# Designing Against the Strand Edges of a GIY-YIG Domain

The target is a GIY-YIG domain-containing protein from Pseudomonadota. The site chosen on it is awkward: strands with backbone groups open to pairing, greasy and aromatic side chains such as I7, V143, W146 and W151, and charges of both signs scattered among them. A binder has to satisfy all three at once.

The binder is a 74-residue minibinder. Its strands 1 and 2 do most of the touching, strand 3 adds side-chain contacts, and helix 1 lies near the target's loops. Every structure and every binding outcome below comes from a computer model; none was measured in a laboratory.

Each variant is compared with the parent, the best design so far. A variant predicted to bind better becomes the new parent with all its changes; otherwise the parent stays as it was.

Target sequence: MEQHTIILNWEGPFTLEEVLENKQKSNGLYIITGKGKYERDLDIQYCGITEGSFYNRLKNHHKASLVTREQEIWLAKAEYPAEATRTFLEKAESIIVYFWQPNLNDRKKVYPPTPITLVNKWYKTDGSPRLRQHPIMKNLADVLCWDGEMWRTGNLSVYDN

Starting design, the first parent: KKYVITIIVDPGVPVDDPDVDEILDKLLKEKYKKYKPLVKKYNGEILIFPVDVFDKKGKKLKKQAIINLILNIN

Modelled complex:
Amino acid sequence: MEQHTIILNWEGPFTLEEVLENKQKSNGLYIITGKGKYERDLDIQYCGITEGSFYNRLKNHHKASLVTREQEIWLAKAEYPAEATRTFLEKAESIIVYFWQPNLNDRKKVYPPTPITLVNKWYKTDGSPRLRQHPIMKNLADVLCWDGEMWRTGNLSVYDN
Amino acid sequence: KKYVITIIVDPGVPVDDPDVDEILDKLLKEKYKKYKPLVKKYNGEILIFPVDVFDKKGKKLKKQAIINLILNIN
């Protein structure tokens, strides 16, 4: 079976301040991780998209303000398709939100998305690839494949070392 | 123009079947032959990895080693 694929390059973790210092980063997805007021465990709290700058999207973000402790931001740009449209960003957001169920997302949690494969590659803030899974990533498969009937999840072999 | 394709390989037997690795190897060789010209023509990539399988409701299934092939054509 052949399926359409989106490839994302995630960079992080950043503090909110670090994201707000770079007004040039734009057109992608973001994940907010951390703890809400009464939560004891780190978790993925919110996933969103922007066609504009992450600075403008995040500077007054209501959901981000609810992650009061150990807040970190991960930013993604599409490696494929190279010129991601809003449609592709929304597809990636939908599979992420449905599969990972971030605590603060209100929508896209009930109905499975249209069939698609998402590949997540993880990078340090200096742009170098991560050779080991970051602790927050342990609950996130690198590959999420939804064919309309079954989920298939796996990690890229590079990380198994 | 880039192509990125995920190819699902289903051996049709349980993951603990003694023949599963041989069946997967044969299926992978067939798929590789089919897609190798595209990978070369477009300077693409092939990623091969094991996957866990879950039903619609998120229940993990005790079946089939499935290997996805991803062709990334630049």
């Amino acid at each position: 079976m052949e399926q359409h694929t989106i490839i994302l390059n995630w960079e992080g973790p950043f503090t909110l301040e670090e994201v707000l210092e770079n007004k040039q980063k734009s057109n992608g997805l973001y994940i907010i991780t951390g703890k809400g007021k009464y939560e004891r465990d780190l978790d993925i709290q919110y996933c969103g998209i922007t066609e504009g700058s992450f600075y403008n999207r995040l500077k007054n973000h209501h959901k981000a303000s609810l992650v009061t402790r150990e807040q970190e931001i991960w930013l993604a740009k599409a490696e494929y398709p190279a010129e991601a449209t809003r449609t592709f960003l929304e597809k990636a957001e939908s599979i992420i939100v449905y599969f990972w169920q971030p605590n603060l997302n209100d929508r896209k949690k009930v109905y499975p998305p249209t069939p698609i494969t998402l590949v997540n590659k993880w990078y340090k803030t200096d742009g170098s690839p991560r050779l080991r899974q970051h602790p927050i990533m342990k609950n996130l498969a690198d590959v999420l494949c939804w064919d309309g009937e079954m989920w298939r999840t796996g990690n890229l072999s590079v990380y198994d070392n | 123009k880039k192509y990125v394709i995920t190819i699902i390989v289903d051996p049709g037997v349980p993951v603990d079947d003694p023949d599963v690795d041989e069946i997967l190897d044969k299926l992978l060789k067939e798929k590789y032959k089919k897609y190798k010209p595209l990978v070369k023509k477009y300077n693409g990539e092939i990623l091969i990895f094991p996957v866990d399988v879950f039903d619609k409701k998120g229940k993990k299934l005790k079946k089939q080693a499935i290997i996805n092939l991803i062709l990334n054509i630049n």

## The two pairing strands

Let's talk about Y3W+V51E+N72S. Together they are predicted to hurt binding badly. In the parent, V51 on strand 2 packs against the target's R152 and T153, Y3 on strand 1 only grazes Y80, and N72 on strand 3 has no lasting contact. The model can't place the variant with any confidence, so there are no new contacts to read, and no single change can be blamed.

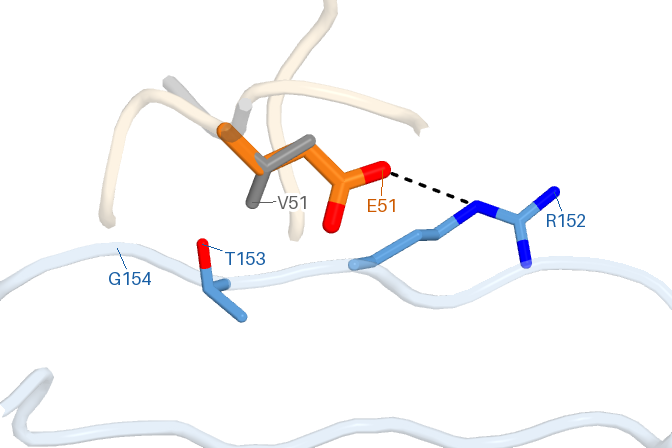
V51E on the binder's strand 2, beside the target's R152, T153 and G154, with the old side chain gray, the new one orange and the target's residues blue. The close-ups each come from a single predicted structure, whose polar contacts are dashed; the discussion ignores those that don't recur across predictions.

With Y35R+F49L+F54K in place, predicted binding falls a long way. F49 and F54 both sit on strand 2: the first packs on the target's V143, the second on W151 and T153, while its backbone hydrogen-bonds with W151's. Y35, on helix 1, touches nothing steadily. Again the model finds no dependable placement, so the three changes can't be told apart.

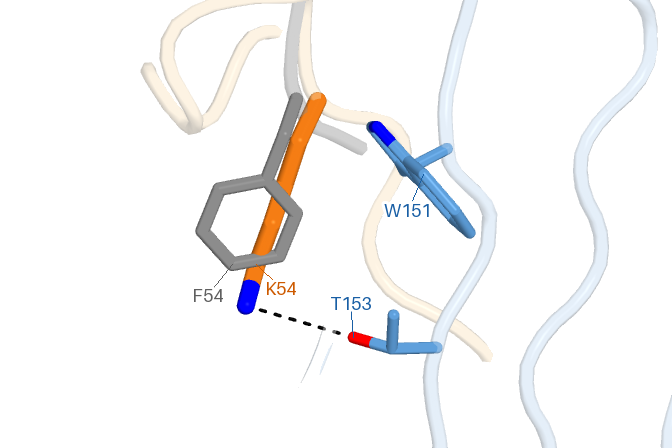
F54K on strand 2, beside the target's W151 and T153.

## Strand 3, the first loop and strand 1

As long as N68V is included, the binder is predicted to outbind the parent. This single change sits on strand 3, where neither asparagine nor valine keeps a steady contact with the target. The interface therefore doesn't explain the gain. Valine is at home in strands, so it may steady the binder's own sheet. V68 joins the parent.

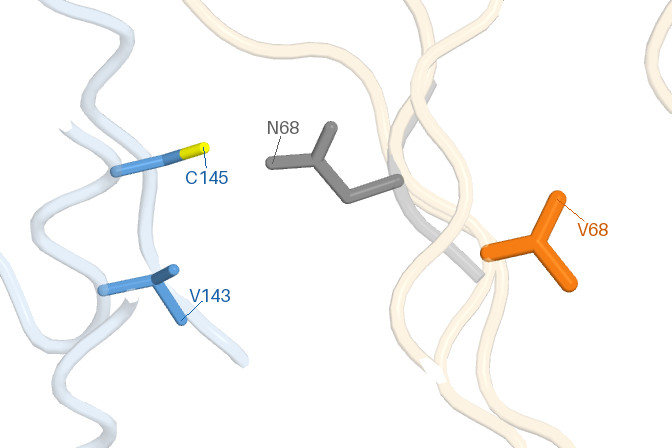
N68V on strand 3, with the target's V143 and C145.

Let's talk about D10A+L71V. The pair is predicted to hurt binding severely. D10, in a loop, forms a salt bridge with the target's R152, and alanine has no charge with which to replace it. L71 on strand 3 loses a faint touch on I7. The missing charge pair is a plausible cost, but the two changes aren't separated.

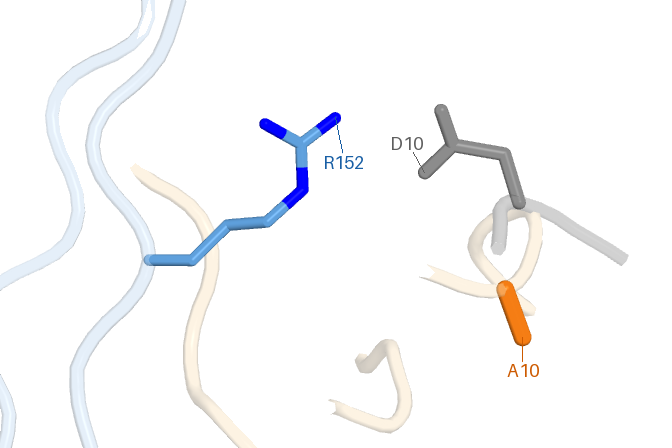
D10A in the binder's loop, near the target's R152.

With Y3K+T6Q in place, predicted binding rises. K3 still only skims the target's Y80. At position 6, threonine's hydrogen bond to T5 and its packing on T117 give way to a hydrogen bond from glutamine to T117, which the longer polar side chain may favor. I67 also gains packing on R152. Interestingly, the unchanged D10 loses its salt bridge with R152 here, so that bridge doesn't look indispensable. K3 and Q6 are carried forward.

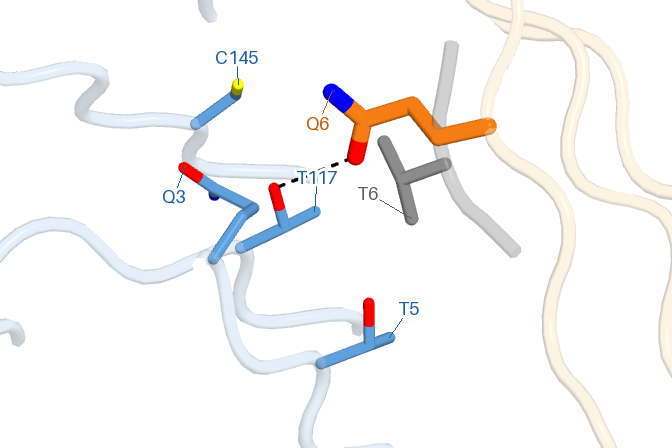
T6Q on strand 1, with the target's Q3, T5, T117 and C145.

## Helix 1 and the middle of strand 2

As long as Y32H+F54I is included, the binder is predicted to underperform the parent. Y32 on helix 1 packs on the target's V158 and D160 and hydrogen-bonds to D160; H32 keeps none of this. I54 retains the backbone pairing with W151 but gives up phenylalanine's packing on W151 and T153. Losing the tyrosine's contacts is a likely part of the cost, though the variant doesn't isolate it.

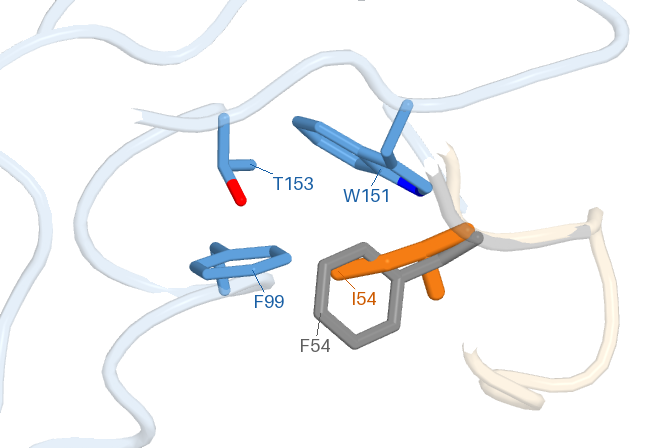
F54I on strand 2, with the target's F99, W151 and T153.

Let's talk about G44Y+D52T+V53Y. The trio is predicted to hurt binding. Y44 loses the glycine's light touch on the target's D160 and N161. T52 keeps its backbone hydrogen bond with T153, and Y53 still packs on M150 and R152, even adding a hydrogen bond to R152. On contacts alone, this variant looks nearly sound, so the drop remains largely unexplained.

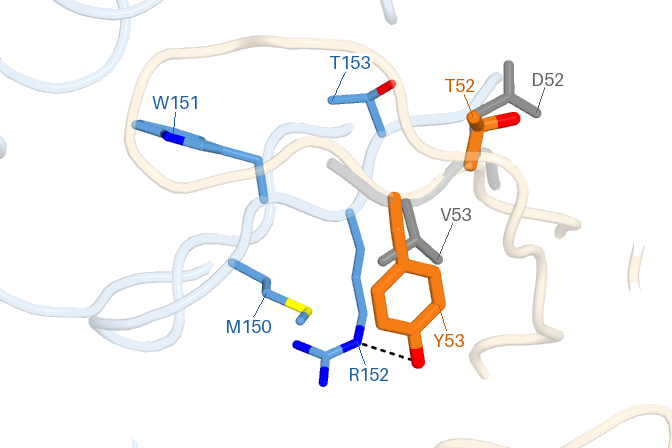
V53Y and D52T on strand 2, facing the target's M150, W151, R152 and T153.

With E45A+F49E+K56F in place, predicted binding falls steeply. F49 now packs across the target's V119, D142, V143, N155 and L156. E49 loses V119 and D142, though its side chain hydrogen-bonds to the backbone of N155, L156 and S157. A45 can't keep E45's salt bridge with K121, and F56 loses the lysine's backbone pairing with E149. An acid in a largely greasy spot near D142 may be part of the trouble.

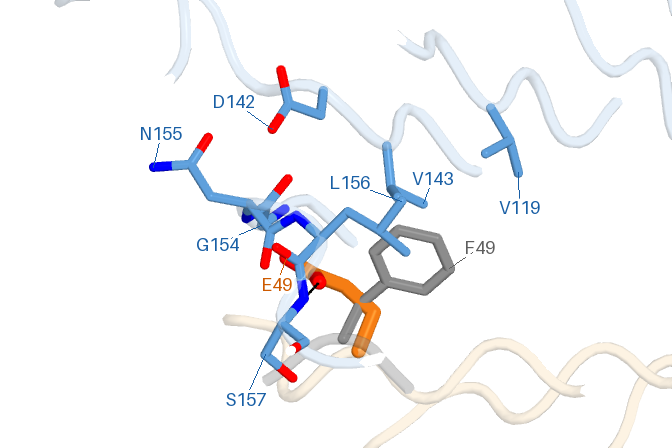
F49E on strand 2, among the target's V119, D142, V143, G154, N155, L156 and S157.

As long as K36H+L47I+F54I is included, the binder is predicted to outbind the parent. Locally this looks like a loss: I47 only brushes the target's K121 and L156, where leucine packed on L156 and Y159, and I54 keeps just its backbone pairing with W151. H36 merely grazes N161. But the whole pose shifts. K2 gains a salt bridge with E79, Q6 packs on T117, and D25 hydrogen-bonds to Y159. Those new polar contacts may outweigh the lost packing. H36, I47 and I54 all enter the parent.

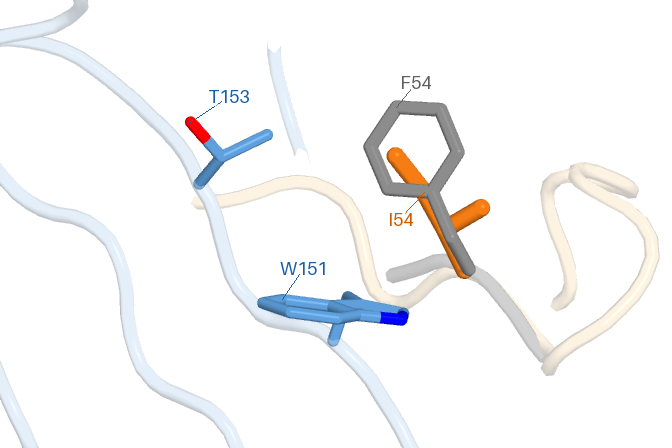
F54I on strand 2, beside the target's W151 and T153.

## Strand 2 and its neighbors

Let's talk about F49M+P50A+V68Y. Together they are predicted to hurt binding badly. M49 holds only the target's V143 and L156. A50 swaps proline's packing on S157 for a backbone hydrogen bond with N155. Y68 packs on T5, T117 and V119 and hydrogen-bonds to T117, but Q6 loses its own contacts with T117, and K2 loses E79. The bulky tyrosine may simply be taking Q6's place.

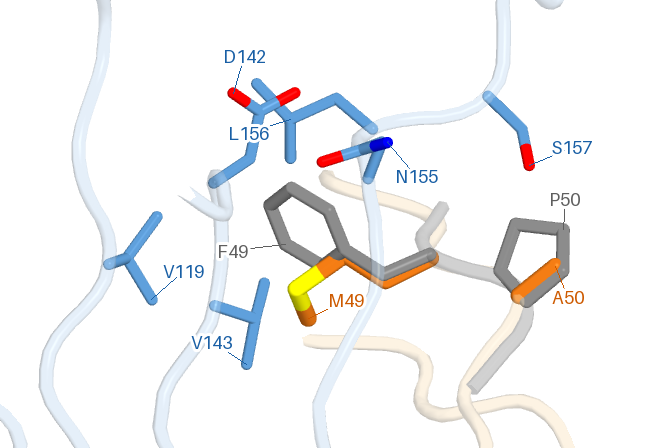
F49M and P50A on strand 2, with the target's V119, D142, V143, N155, L156 and S157.

With I8F+L61F+I66V in place, predicted binding falls. F8 packs on the target's C145 and R152, more than isoleucine managed, and F61 still packs on M150. V66 keeps R152 but loses C145, as a shorter side chain might. Q6 even gains a hydrogen bond to T5. These contacts don't account for the result.

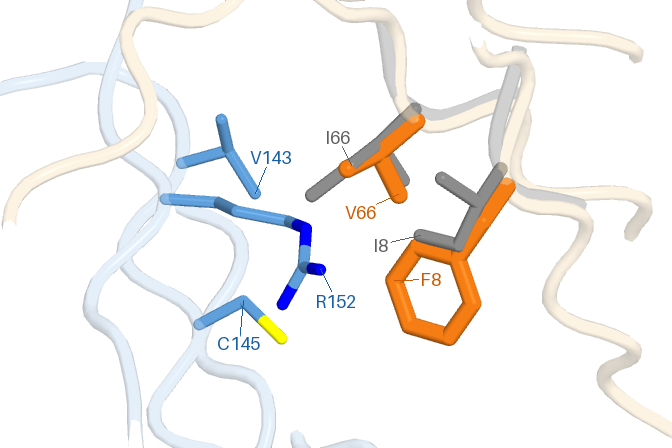
I66V and I8F on strands 3 and 1, near the target's V143, C145 and R152.

As long as D52E+L61E is included, the binder is predicted to underperform the parent. E52 preserves the backbone pairing with the target's T153. E61, however, loses leucine's packing on M150, a greasy neighbor that offers a charged group little. Helix 1 also loosens from Y159, with contacts from D25, L28 and K29 all lost.

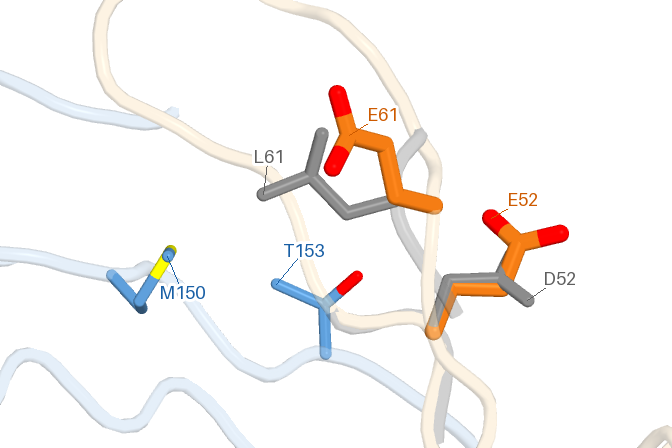
D52E and L61E on strands 2 and 3, with the target's M150 and T153.

Let's talk about I47L. On its own, it is predicted to hurt binding. L47 packs more firmly on the target's L156, and I67 and L71 gain contacts with C145 and I7. Yet K2 loses its salt bridge with E79, Q6 its packing on T117, and D25 its hydrogen bond to Y159. Better local packing seems not to repay those more distant losses.

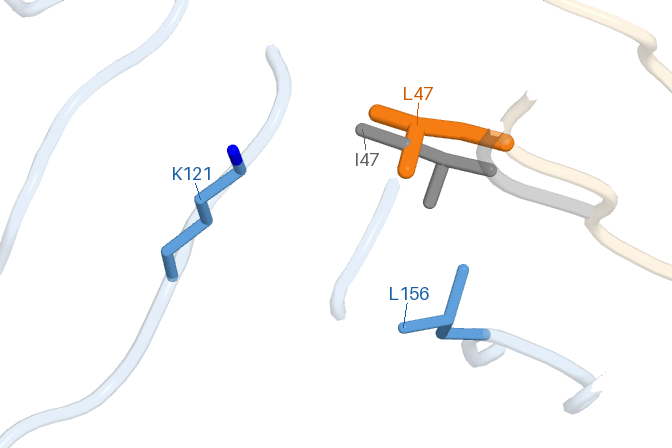
I47L on strand 2, beside the target's K121 and L156.

## Across the three strands

With V4I+L61A+Q64K in place, predicted binding falls a long way. In the parent, V4 packs on the target's T5 and Y80, L61 on M150, and Q64 hydrogen-bonds to R152. The model reaches no reliable placement for the variant. Lysine near R152 would set two positive charges close together, a possible problem, but the other changes may matter as much.

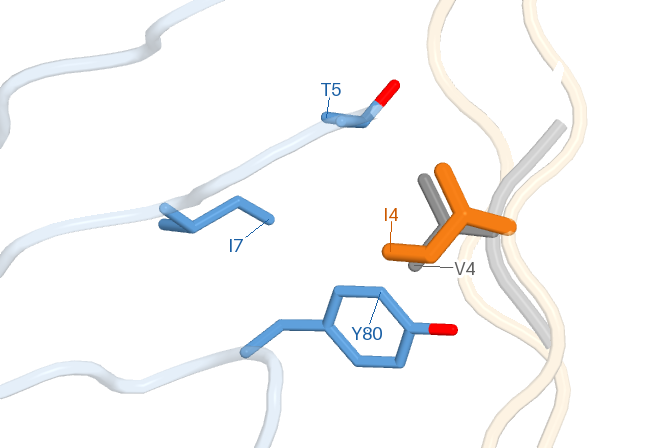
V4I on strand 1, with the target's T5, I7 and Y80.

As long as I47F+F49A+L61F is included, the binder is predicted to underperform the parent. F47 packs on the target's L156, but A49 is too small to keep V119, D142 and N155, and F61 loses M150. D25, K29 and Y32 also let go of Y159. The shrunken side chain at 49 is a plausible contributor among several.

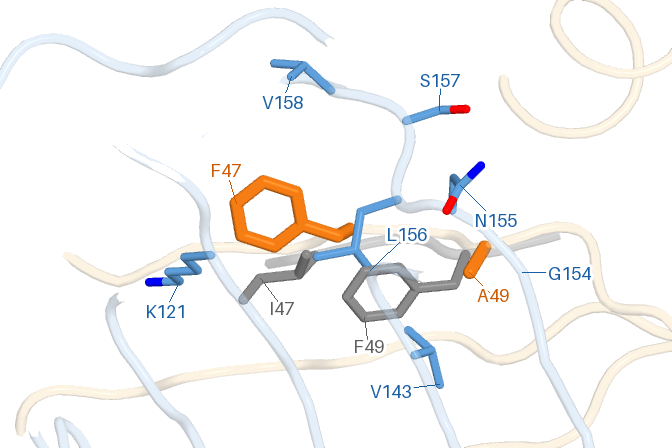
F49A and I47F on strand 2, near the target's K121, V143, G154, N155, L156, S157 and V158.

Let's talk about I48N+D52E+L61A. The set is predicted to hurt binding. N48 keeps the backbone pairing with the target's S157 but not isoleucine's packing on Y159. E52 again holds T153 through its backbone, while A61 no longer reaches M150. Less nonpolar contact is the likeliest common thread.

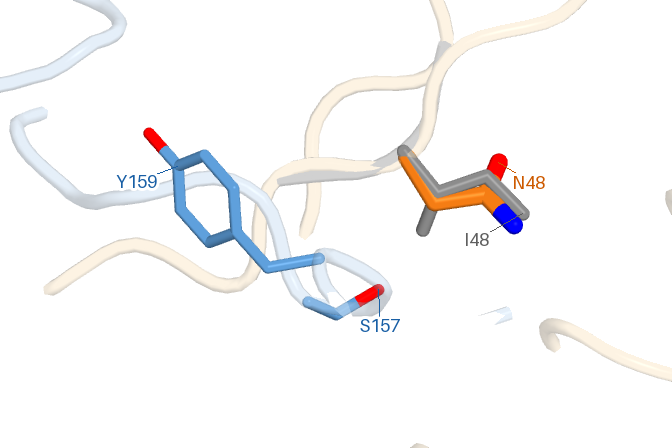
I48N on strand 2, with the target's S157 and Y159.

With K2I+I47V+K56H in place, predicted binding falls sharply. K2 normally bridges to the target's E79 and packs on Y80, and K56 packs on W146. Isoleucine can't supply K2's positive charge, which may hurt, but the model offers no trustworthy placement from which to judge the three changes.

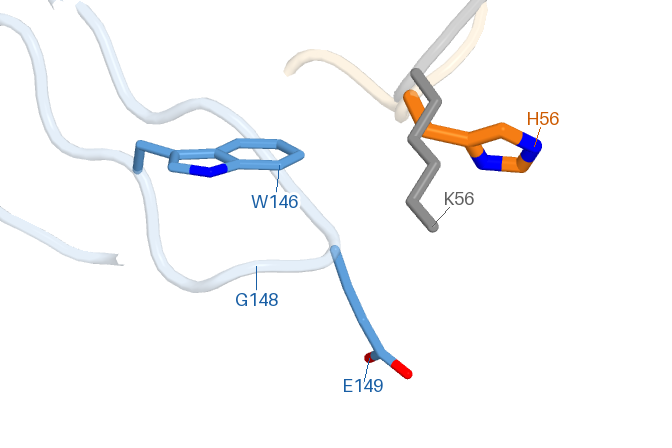
K56H in the binder's loop, near the target's W146, G148 and E149.

As long as I54R is included, the binder is predicted to track the parent closely. Both residues keep the backbone hydrogen bond with the target's W151, and neither side chain adds a lasting contact. That shared pairing may be why the swap matters so little. The parent keeps I54.

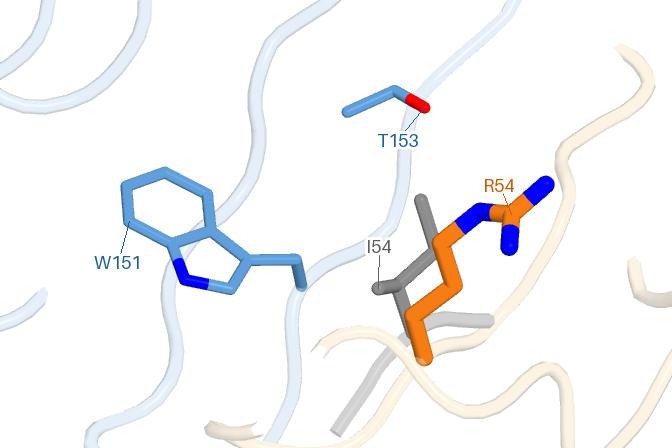
I54R on strand 2, beside the target's W151 and T153.

Let's talk about K2F+P50A+D52K. Together they are predicted to hurt binding. F2 still packs on the target's Y80 but loses the salt bridge with E79. A50 trades contact with S157 for a backbone hydrogen bond with N155, and K52 adds packing on T153. The lost charge pair may outweigh these gains.

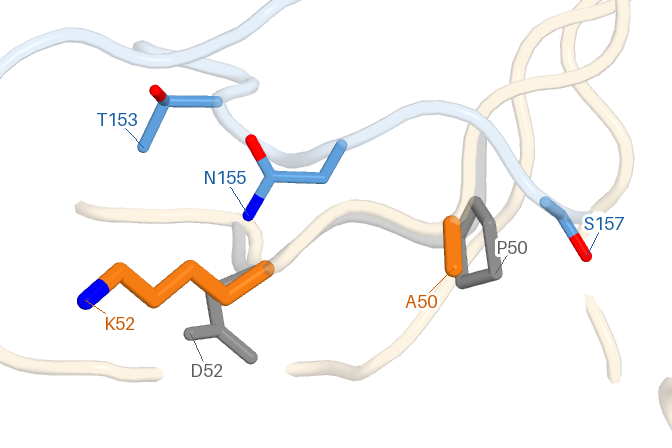
P50A and D52K on strand 2, with the target's T153, N155 and S157.

## The finished interface

The best design is the parent that has stood since K36H+L47I+F54I. It also carries N68V, Y3K and T6Q, and is predicted to bind far better than the starting design.

Final design: KKKVIQIIVDPGVPVDDPDVDEILDKLLKEKYKKYHPLVKKYNGEIIIFPVDVIDKKGKKLKKQAIIVLILNIN

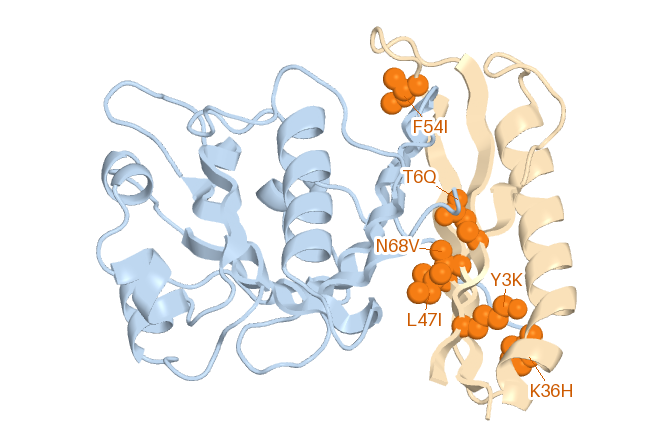
The whole final complex, with the target pale blue, the binder pale orange, and the side chains that differ from the start shown as orange spheres.

## What this target wants from a binder

The predictions favor a binder whose strand 2 pairs with the target's exposed backbone, with 48, 52 and 54 meeting S157, T153 and W151. Position 54 tolerates isoleucine or arginine alike, since the backbone does the work.

Side chains matter more elsewhere. Position 49 favors a large aromatic over V143 and L156; leucine, glutamate, methionine and alanine all appear in weaker variants, though never alone. Position 61 favors leucine against M150, with the same caution. Position 47 favors isoleucine over leucine, the one comparison there made in isolation.

At the edges, the predictions favor a positive charge at 2 for E79, a glutamine at 6 for T117, and a tyrosine at 32 near Y159 and D160. They advise against an acid at 49 or 61, bulk at 68 that crowds Q6, and a positive charge at 64 facing R152. Most of these warnings come from combined changes, so they are leads to test singly, not settled rules.